Binder design against a Micromonosporaceae nitroreductase domain-containing protein

This site on a nitroreductase domain-containing protein from Micromonosporaceae asks a binder to handle two kinds of chemistry at once. A helical stretch of alanine, leucine and glycine offers nonpolar surface and exposed backbone, while the loops and helices around it carry several positively charged arginines.

Target sequence: MPAEDEYQGRYLAHQRRKAAVLAQILAERHSGRRFADRPVGDGDLEPLLDAAARAPSSCARRGVAARVVRGRDATALLGGLLVGGVGWIHRAPAVVLLVADPVAYKAGDEVRFMPYLDAGVMAQDLMLAAAAAGMASCFVNPAVREPNRDFFTARFCAGGLFCGAVAVGWPWEES

Starting design, a 65-residue minibinder: MKVYFVKTKEELKKVIEENAAKVLFISYSDDDDDDDDDYSAAVVILEDEDGELHIFVYDPDFEEE

The two are predicted to dock like this:
Amino acid sequence: MPAEDEYQGRYLAHQRRKAAVLAQILAERHSGRRFADRPVGDGDLEPLLDAAARAPSSCARRGVAARVVRGRDATALLGGLLVGGVGWIHRAPAVVLLVADPVAYKAGDEVRFMPYLDAGVMAQDLMLAAAAAGMASCFVNPAVREPNRDFFTARFCAGGLFCGAVAVGWPWEES
Amino acid sequence: MKVYFVKTKEELKKVIEENAAKVLFISYSDDDDDDDDDYSAAVVILEDEDGELHIFVYDPDFEEE
Repeated sequence: MPAEDEYQGRYLAHQRRKAAVLAQILAERHSGRRFADRPVGDGDLEPLLDAAARAPSSCARRGVAARVVRGRDATALLGGLLVGGVGWIHRAPAVVLLVADPVAYKAGDEVRFMPYLDAGVMAQDLMLAAAAAGMASCFVNPAVREPNRDFFTARFCAGGLFCGAVAVGWPWEES
Repeated sequence: MKVYFVKTKEELKKVIEENAAKVLFISYSDDDDDDDDDYSAAVVILEDEDGELHIFVYDPDFEEE
């Protein structure tokens, strides 16, 4: 029927436009370690956290939670505790920590790998959402020096497994 | 908590030396060799007698202006 052919044509054209927008967001997303002196509010974070929450997880387990750290004092402290954060994390207005509940991952080898993979997928969705919102972001690997580990885990992770973080803020512009 | 931006490595070393008993953590950027003077940024975290943290940040690129 001509009407169904026209419907299929509009559907395919719509899907191609969506693919083109996604390709643009992927091309525009870049890791940034400098941020404008502009706060990140709840309204800015909500779409990013929603994107991370929609990420698939192993066995639909959703064992990784996003924990938001905001404020100059808190991000400066993080910058002194995280191996990958020294020299730049204090510049971020917000950092989203990805923390696994170890109880959610009880199978042997699964506990070793899957929390980090789940967190990585969440982080990518978050960073793409940031790019779509015109925000800058950068992934922080889950490296914590042994002397800092107990203090960091207690203070920021409520005892959970730290799987990495995403620093987010508004793009820094040279004036 | 209180944050302080330190302009030079000499100032940072002075903070560490004068507050040695209070130092909780010292983290240097590019912590990949034995020379603790070979870094482009650093963070020193102190805890005072009241349990308040003092975070000293050396980041010359951040304070270039």

The binder lays four strands against the site and reaches the charged residues largely through its loops. Nothing here is measured: structures and outcomes alike are computed predictions. All mutations are in the binder, and each mutant is built from and compared with the baseline, the best design up to that point.

Mutant 1 combines Ala42 to Val with Leu53 to Ser. Ala42, on the third strand, grazes target Val86, and Leu53, on the fourth, rests against target Leu77. This binder is predicted to fall far short of the baseline and is dropped. It has no reliable bound position. Losing the nonpolar contact between the leucines is a plausible cause, though added bulk at position 42 could also contribute.

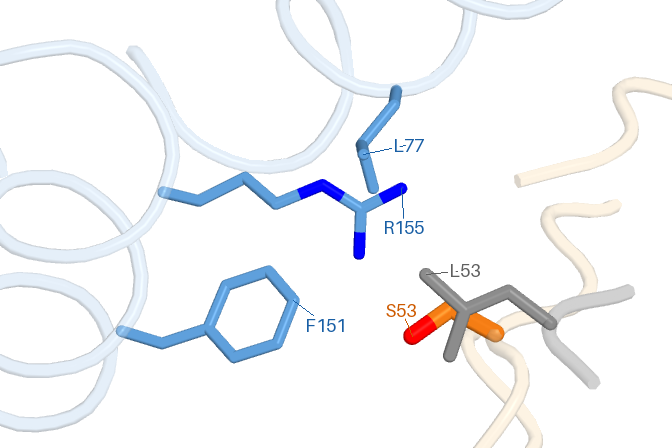
Leu53 to Ser, overlaid on the baseline pose, with the old side chain gray, the new one orange, and target Leu77, Phe151 and Arg155 blue. Dashes in these pictures mark polar contacts in a single prediction; the text counts only contacts that most of the models share.

Mutant 2 pairs two loop mutations, Ala41 to Arg and Glu65 to Gln. Ala41 brushes target Val86 and Gly87, while Glu65 has no steady partner. With this pair, the binder ends up with better predicted binding and becomes the baseline. Arg41 lies against target Gly87 and hydrogen bonds to its backbone, Gln65 just reaches target Asp37, and binder Ser27 picks up target Val86. The backbone bond may outweigh repulsion from target Arg33 and Arg91 nearby, but this mutant cannot separate the two mutations.

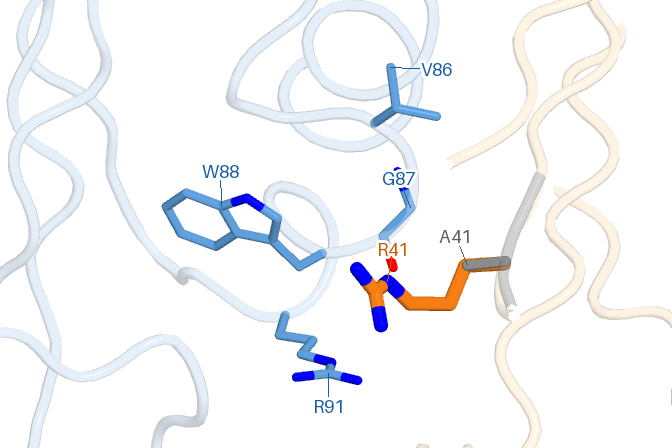
Ala41 to Arg beside target Val86, Gly87, Trp88 and Arg91.

Mutant 3 changes Asp61 to Met, at a loop position whose backbone hydrogen bonds to target Arg34. Swapping in methionine is expected to make a stronger binder, and the mutation is kept. Met61 packs against Arg34 in place of that bond, and binder Arg41 gains contact with target Trp88. Methionine probably suits the hydrocarbon stem of Arg34, so an arginine need not always face an acid.

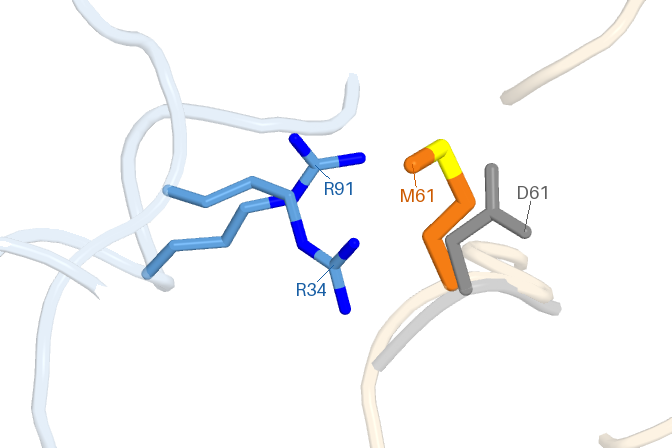
Asp61 to Met with target Arg34 and Arg91.

Mutant 4 changes Leu53 to Tyr, where the fourth strand meets target Leu77. The computed binding outlook is strongly negative, so leucine stays. No dependable complex emerges. The longer, rigid ring and its hydroxyl may be a poor fit for a spot matched to leucine's shape.

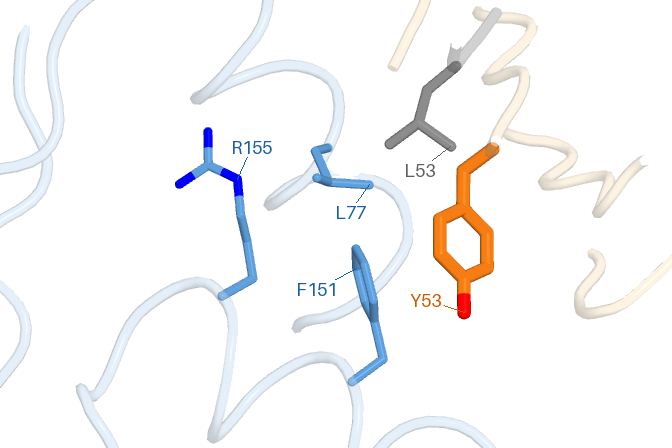
Leu53 to Tyr near target Leu77, Phe151 and Arg155.

Mutant 5 carries Phe25 to Ser and Ile55 to Trp. Phe25, on the second strand, contacts target Leu81, Pro147, Asn148 and Phe151, and Ile55, on the fourth, covers target Ala76 and Leu77. The pair is predicted to weaken binding greatly and is discarded. The binder cannot be placed with confidence. Stripping nonpolar surface from one patch or crowding the other could each account for that.

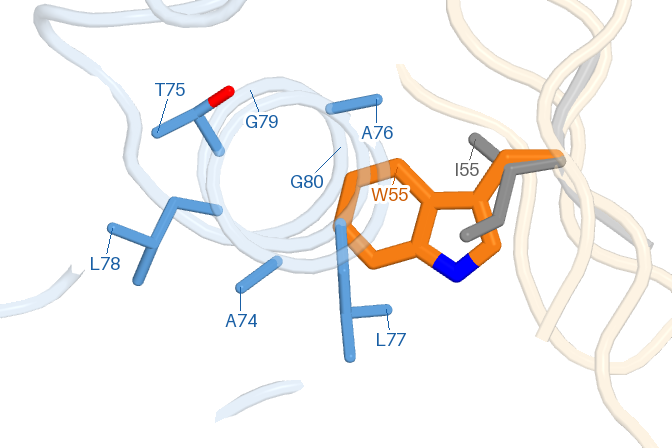
Ile55 to Trp, overlaid on the baseline pose, along target Ala74 through Gly80.

Mutant 6 changes Val43 to Glu. This third-strand valine sits on target Gly79 and Gly80. The binder with glutamate is predicted to trail the baseline by a wide margin, and valine remains. Its placement becomes uncertain. Glycines let a partner come very close to the helix, so a carboxylate here would probably lose water without gaining a countercharge.

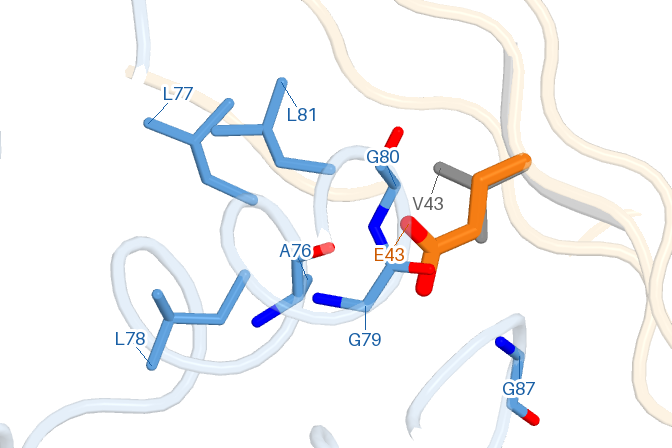
Val43 to Glu, overlaid on the baseline pose, with target Ala76 through Leu81 and Gly87.

Mutant 7 changes Arg41 to Lys. In the current baseline, this loop arginine hydrogen bonds to the backbone of target Val86 and leans on target Gly87 and Trp88. With lysine, modelled binding ends up much worse, so arginine is retained. Lys41 still touches Gly87 and sits near the like charge of target Arg91, but lacks the hydrogen bond and the Trp88 contact. Binder Ser27, Met61 and Phe62 also lose target Val86, Arg34 and Arg72, respectively. This suggests that arginine's flat guanidinium group supplies something that charge alone does not.

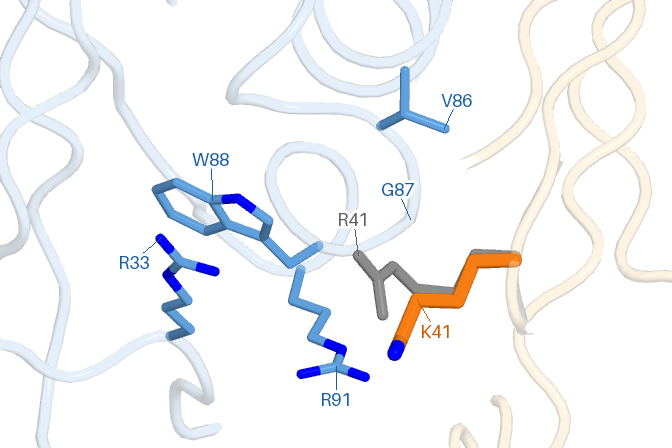
Arg41 to Lys among target Arg33, Val86, Gly87, Trp88 and Arg91.

Mutant 8 joins Leu53 to Ile with Asp59 to Gly. Leu53 contacts target Leu77, while Asp59, in a loop, touches and hydrogen bonds to target His90 and forms a salt bridge with target Arg91. These swaps are expected to leave a far weaker binder, and neither is kept. There is no trustworthy pose to inspect. Glycine cannot make aspartate's side-chain bonds, although altered branching at position 53 may also matter.

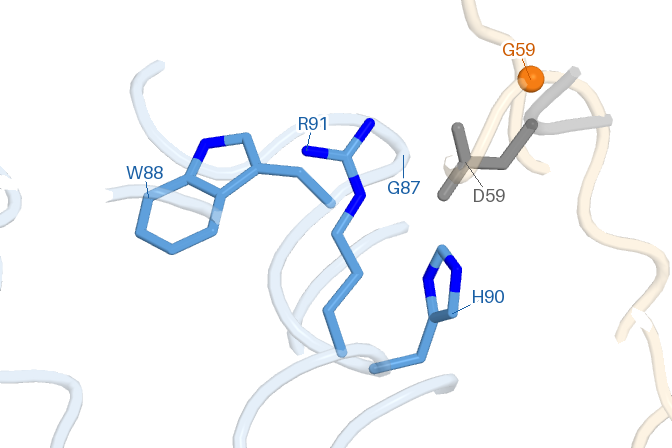
Asp59 to Gly, overlaid on the baseline pose, with target Gly87, Trp88, His90 and Arg91.

Mutant 9 combines Phe25 to Leu with Ile45 to Val. Phe25 lies among target Leu81, Pro147, Asn148 and Phe151, and Ile45, on the third strand, meets target Leu77, Gly80 and Leu81. The predicted outlook for binding is sharply negative, and the baseline stands. No clear binding arrangement is found. These two side chains may fit poorly around target Leu81, but there are no contacts to confirm it.

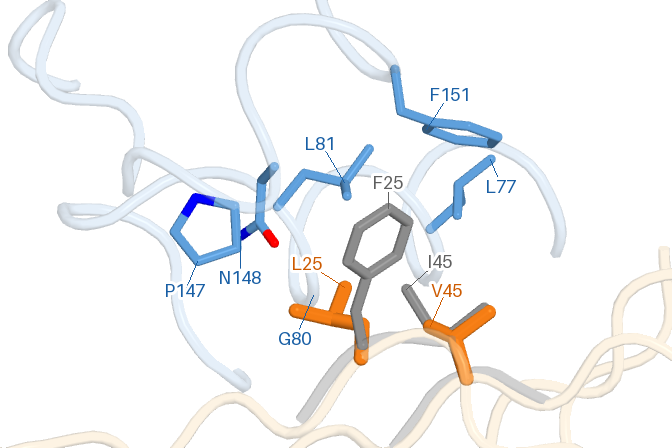
Phe25 to Leu and Ile45 to Val, overlaid on the baseline pose, with target Leu77, Gly80, Leu81 and Phe151.

Mutant 10 combines Phe25 to Ile with Ile45 to Val, replacing the same two residues around target Leu81. The pair is predicted to strengthen binding, and both mutations enter the baseline. Ile25 keeps target Leu81, Asn148 and Phe151 and trades Pro147 for Gly80. Val45 retains only target Leu77, and binder Gln65 settles against target Asp37. The sole difference from mutant 9 is isoleucine in place of leucine, so shape appears decisive: branching next to the backbone favors strands and may aim the side chain better. Whether Val45 helps on its own is unknown.

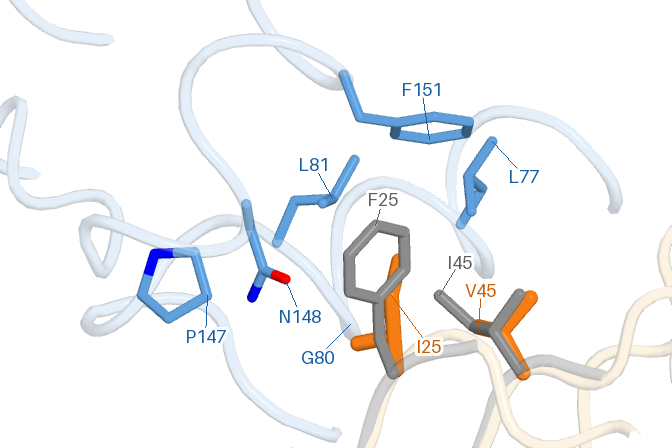
Phe25 to Ile and Ile45 to Val with target Leu77, Gly80, Leu81, Pro147, Asn148 and Phe151.

Mutant 11 changes Asp59 to Ser, at the loop position bonded to target His90 and Arg91. The serine version is predicted to underperform the baseline severely, so aspartate stays. The complex is no longer well defined. Serine can hydrogen bond but is short and neutral, which points to a need for the carboxylate and is consistent with mutant 8.

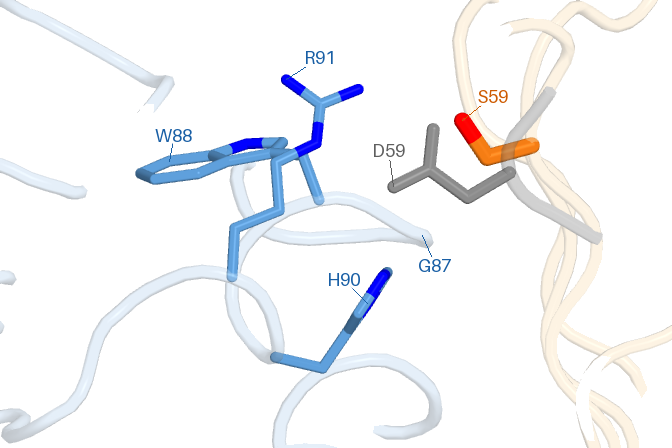
Asp59 to Ser, overlaid on the baseline pose, with target Gly87, Trp88, His90 and Arg91.

Mutant 12 carries Arg41 to Ala and Phe62 to Tyr, both in loops. Arg41 engages target Val86 through Trp88, and Phe62 rests on target Arg72, His90 and Arg91. With these mutations, computed binding ends up far worse, and both are dropped. Ala41 reaches only Gly87, Tyr62 exchanges the ring's packing for a hydrogen bond to Arg72, and binder Met61 loses target Arg34. Lost packing at either position could be responsible.

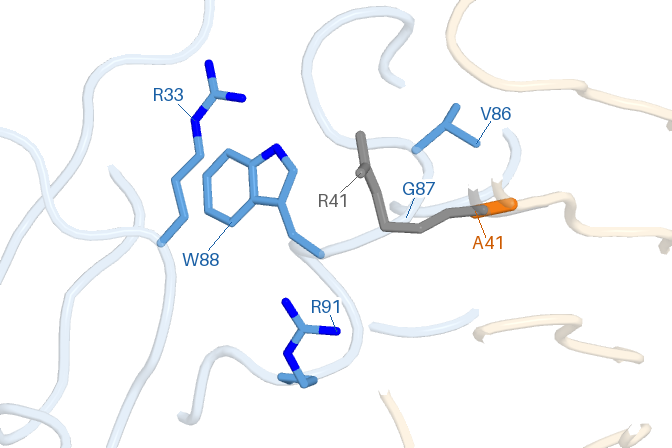
Arg41 to Ala with target Arg33, Val86, Gly87, Trp88 and Arg91.

Mutant 13 changes Ala42 to Ser, at a third-strand position that only skims target Val86 and Gly87. Introducing serine is expected to give a much weaker binder, so alanine remains. No convincing pose results, and such light contacts do not explain so large an effect. Together with mutant 1, it may reflect a need for a residue that is both small and nonpolar.

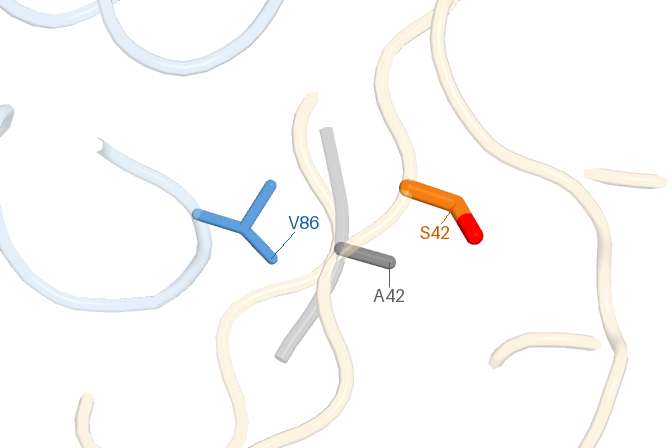
Ala42 to Ser next to target Val86.

Mutant 14 pairs Ser29 to Asn with Val43 to Ala. Ser29, in a loop, lightly touches target Val86, and Val43 covers target Gly79 and Gly80. The modelled binding outlook is very unfavorable, and the baseline is unchanged. The binder's position is unresolved. Alanine may be too small to cover the glycines, though an effect of Asn29 cannot be excluded.

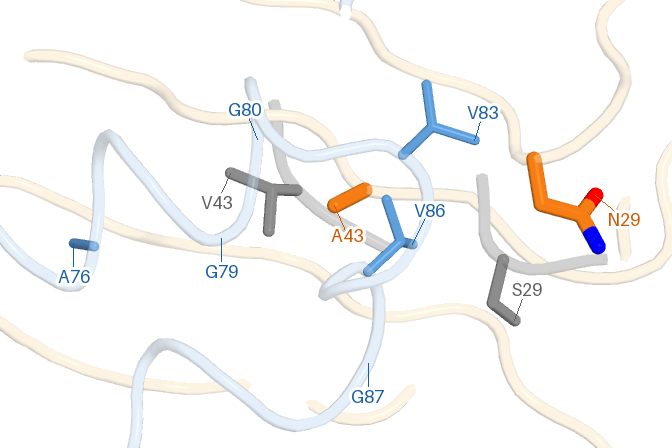
Val43 to Ala and Ser29 to Asn with target Ala76, Gly79, Gly80, Val83, Val86 and Gly87.

Mutant 15 carries Val3 to Met and Tyr58 to Asp. Val3, on the first strand, contacts target Asp73 and Ala76, and Tyr58, on the fourth, grazes target Gly87. The calculation predicts a large loss of binding, and neither mutation is kept. No reliable complex appears. Methionine might crowd the target helix, or aspartate, a poor strand former, might unsettle the binder's sheet.

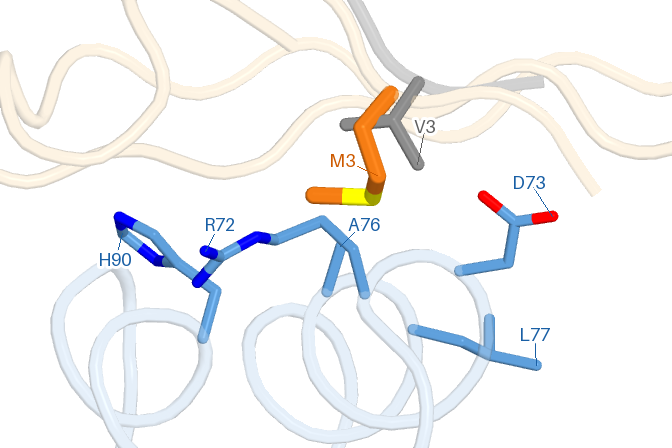
Val3 to Met, overlaid on the baseline pose, with target Arg72, Asp73, Ala76, Leu77 and His90.

Mutant 16 makes Arg41 to Ala alone, at the position facing target Val86 through Trp88. This binder is predicted to fall far below the baseline, so arginine stays. Ala41 holds only target Gly87. Binder Ser29 gains packing against target Val86, while binder Phe5 loses target His90. Removing arginine is thus costly even without the tyrosine of mutant 12, probably because the backbone bond and Trp88 contact go with it.

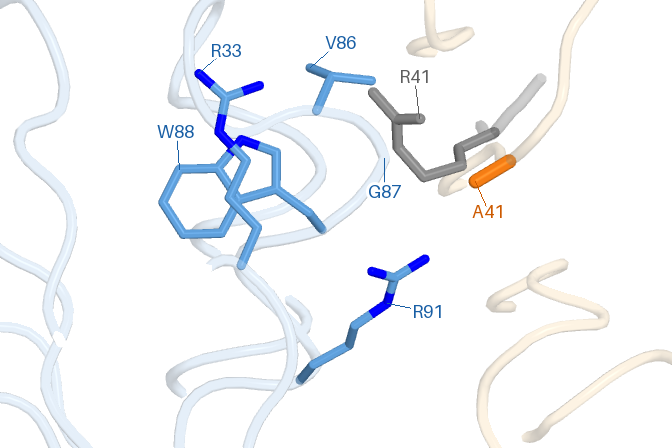
Arg41 to Ala beside target Arg33, Val86, Gly87, Trp88 and Arg91.

Mutant 17 combines Leu24 to Gln with Arg41 to Leu. Leu24, on the second strand, touches target Phe151, and Arg41 lies along the target loop from Val86 through Trp88. With this pair, predicted binding ends up much poorer, and the mutant is set aside. It cannot be positioned reliably. Leucine has no side-chain donor for the backbone bond, and glutamine makes a nonpolar contact polar, so either may contribute.

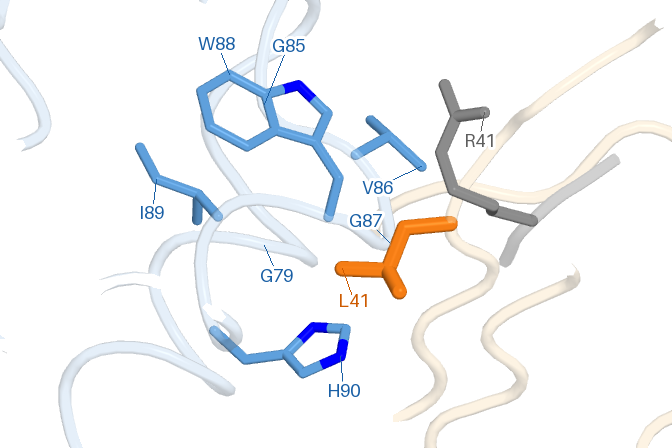
Arg41 to Leu, overlaid on the baseline pose, with target Gly79 and Gly85 through His90.

Mutant 18 carries Ile25 to Met and Val57 to Gln. Ile25 meets target Gly80, Leu81, Asn148 and Phe151, and Val57, on the fourth strand, sits against target His90. The mutations are predicted to weaken binding substantially and are not adopted. The bound arrangement is uncertain. Both replace compact, branched strand residues with flexible ones, which may loosen the fit, but their effects cannot be separated.

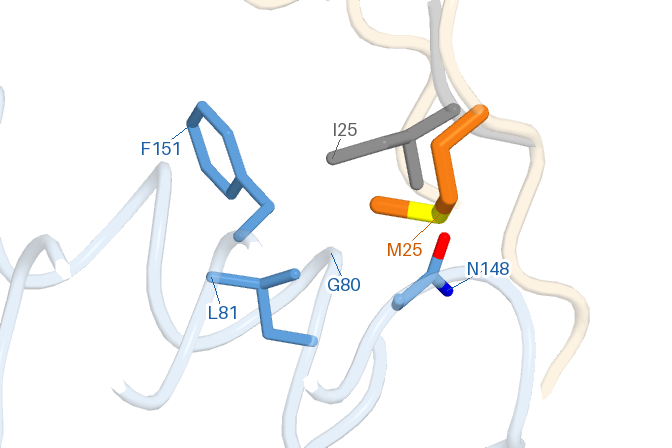
Ile25 to Met, overlaid on the baseline pose, with target Gly80, Leu81, Asn148 and Phe151.

The best design overall is mutant 10, which carries Phe25 to Ile, Ala41 to Arg, Ile45 to Val, Asp61 to Met and Glu65 to Gln. It is predicted to bind far better than the starting design, with a confidently modelled interface.

Final sequence: MKVYFVKTKEELKKVIEENAAKVLIISYSDDDDDDDDDYSRAVVVLEDEDGELHIFVYDPMFEEQ

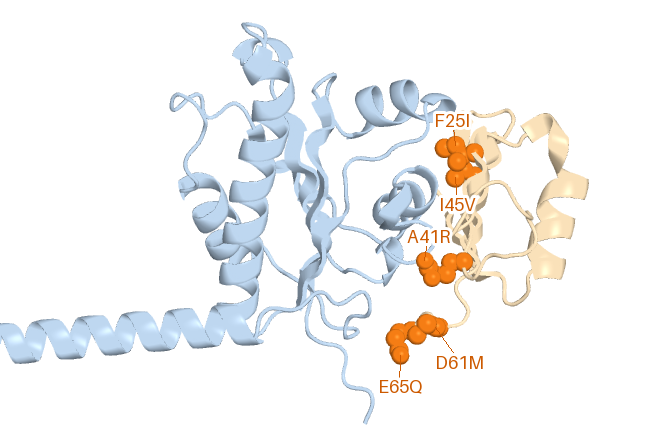
The whole final complex, with the target pale blue, the binder pale orange, and side chains that differ from the start as orange spheres.

For this target, the predictions favor a sheet of closely fitted aliphatic side chains over the helix from Ala76 through Leu81. In the binder, that means valine at 43 against the glycines, leucine at 53, and isoleucine rather than leucine at 25 when valine occupies 45. Binder Val3, Leu24, Ile55, Val57 and Phe62 extend the nonpolar face, although their individual importance is not isolated.

In the binder's loops, the predictions favor arginine at 41 to engage the target's backbone and Trp88, aspartate at 59 for target His90 and Arg91, and methionine at 61 against target Arg34. They argue against an acid at binder position 43, tyrosine at 53, serine at 42 or 59, and lysine or alanine at 41. Charge matching alone appears to be a poor guide here: despite the target's many arginines, the preferred design adds an arginine and sheds two acids, while keeping the salt bridges from binder Asp31 and Asp59 to target Arg145 and Arg91.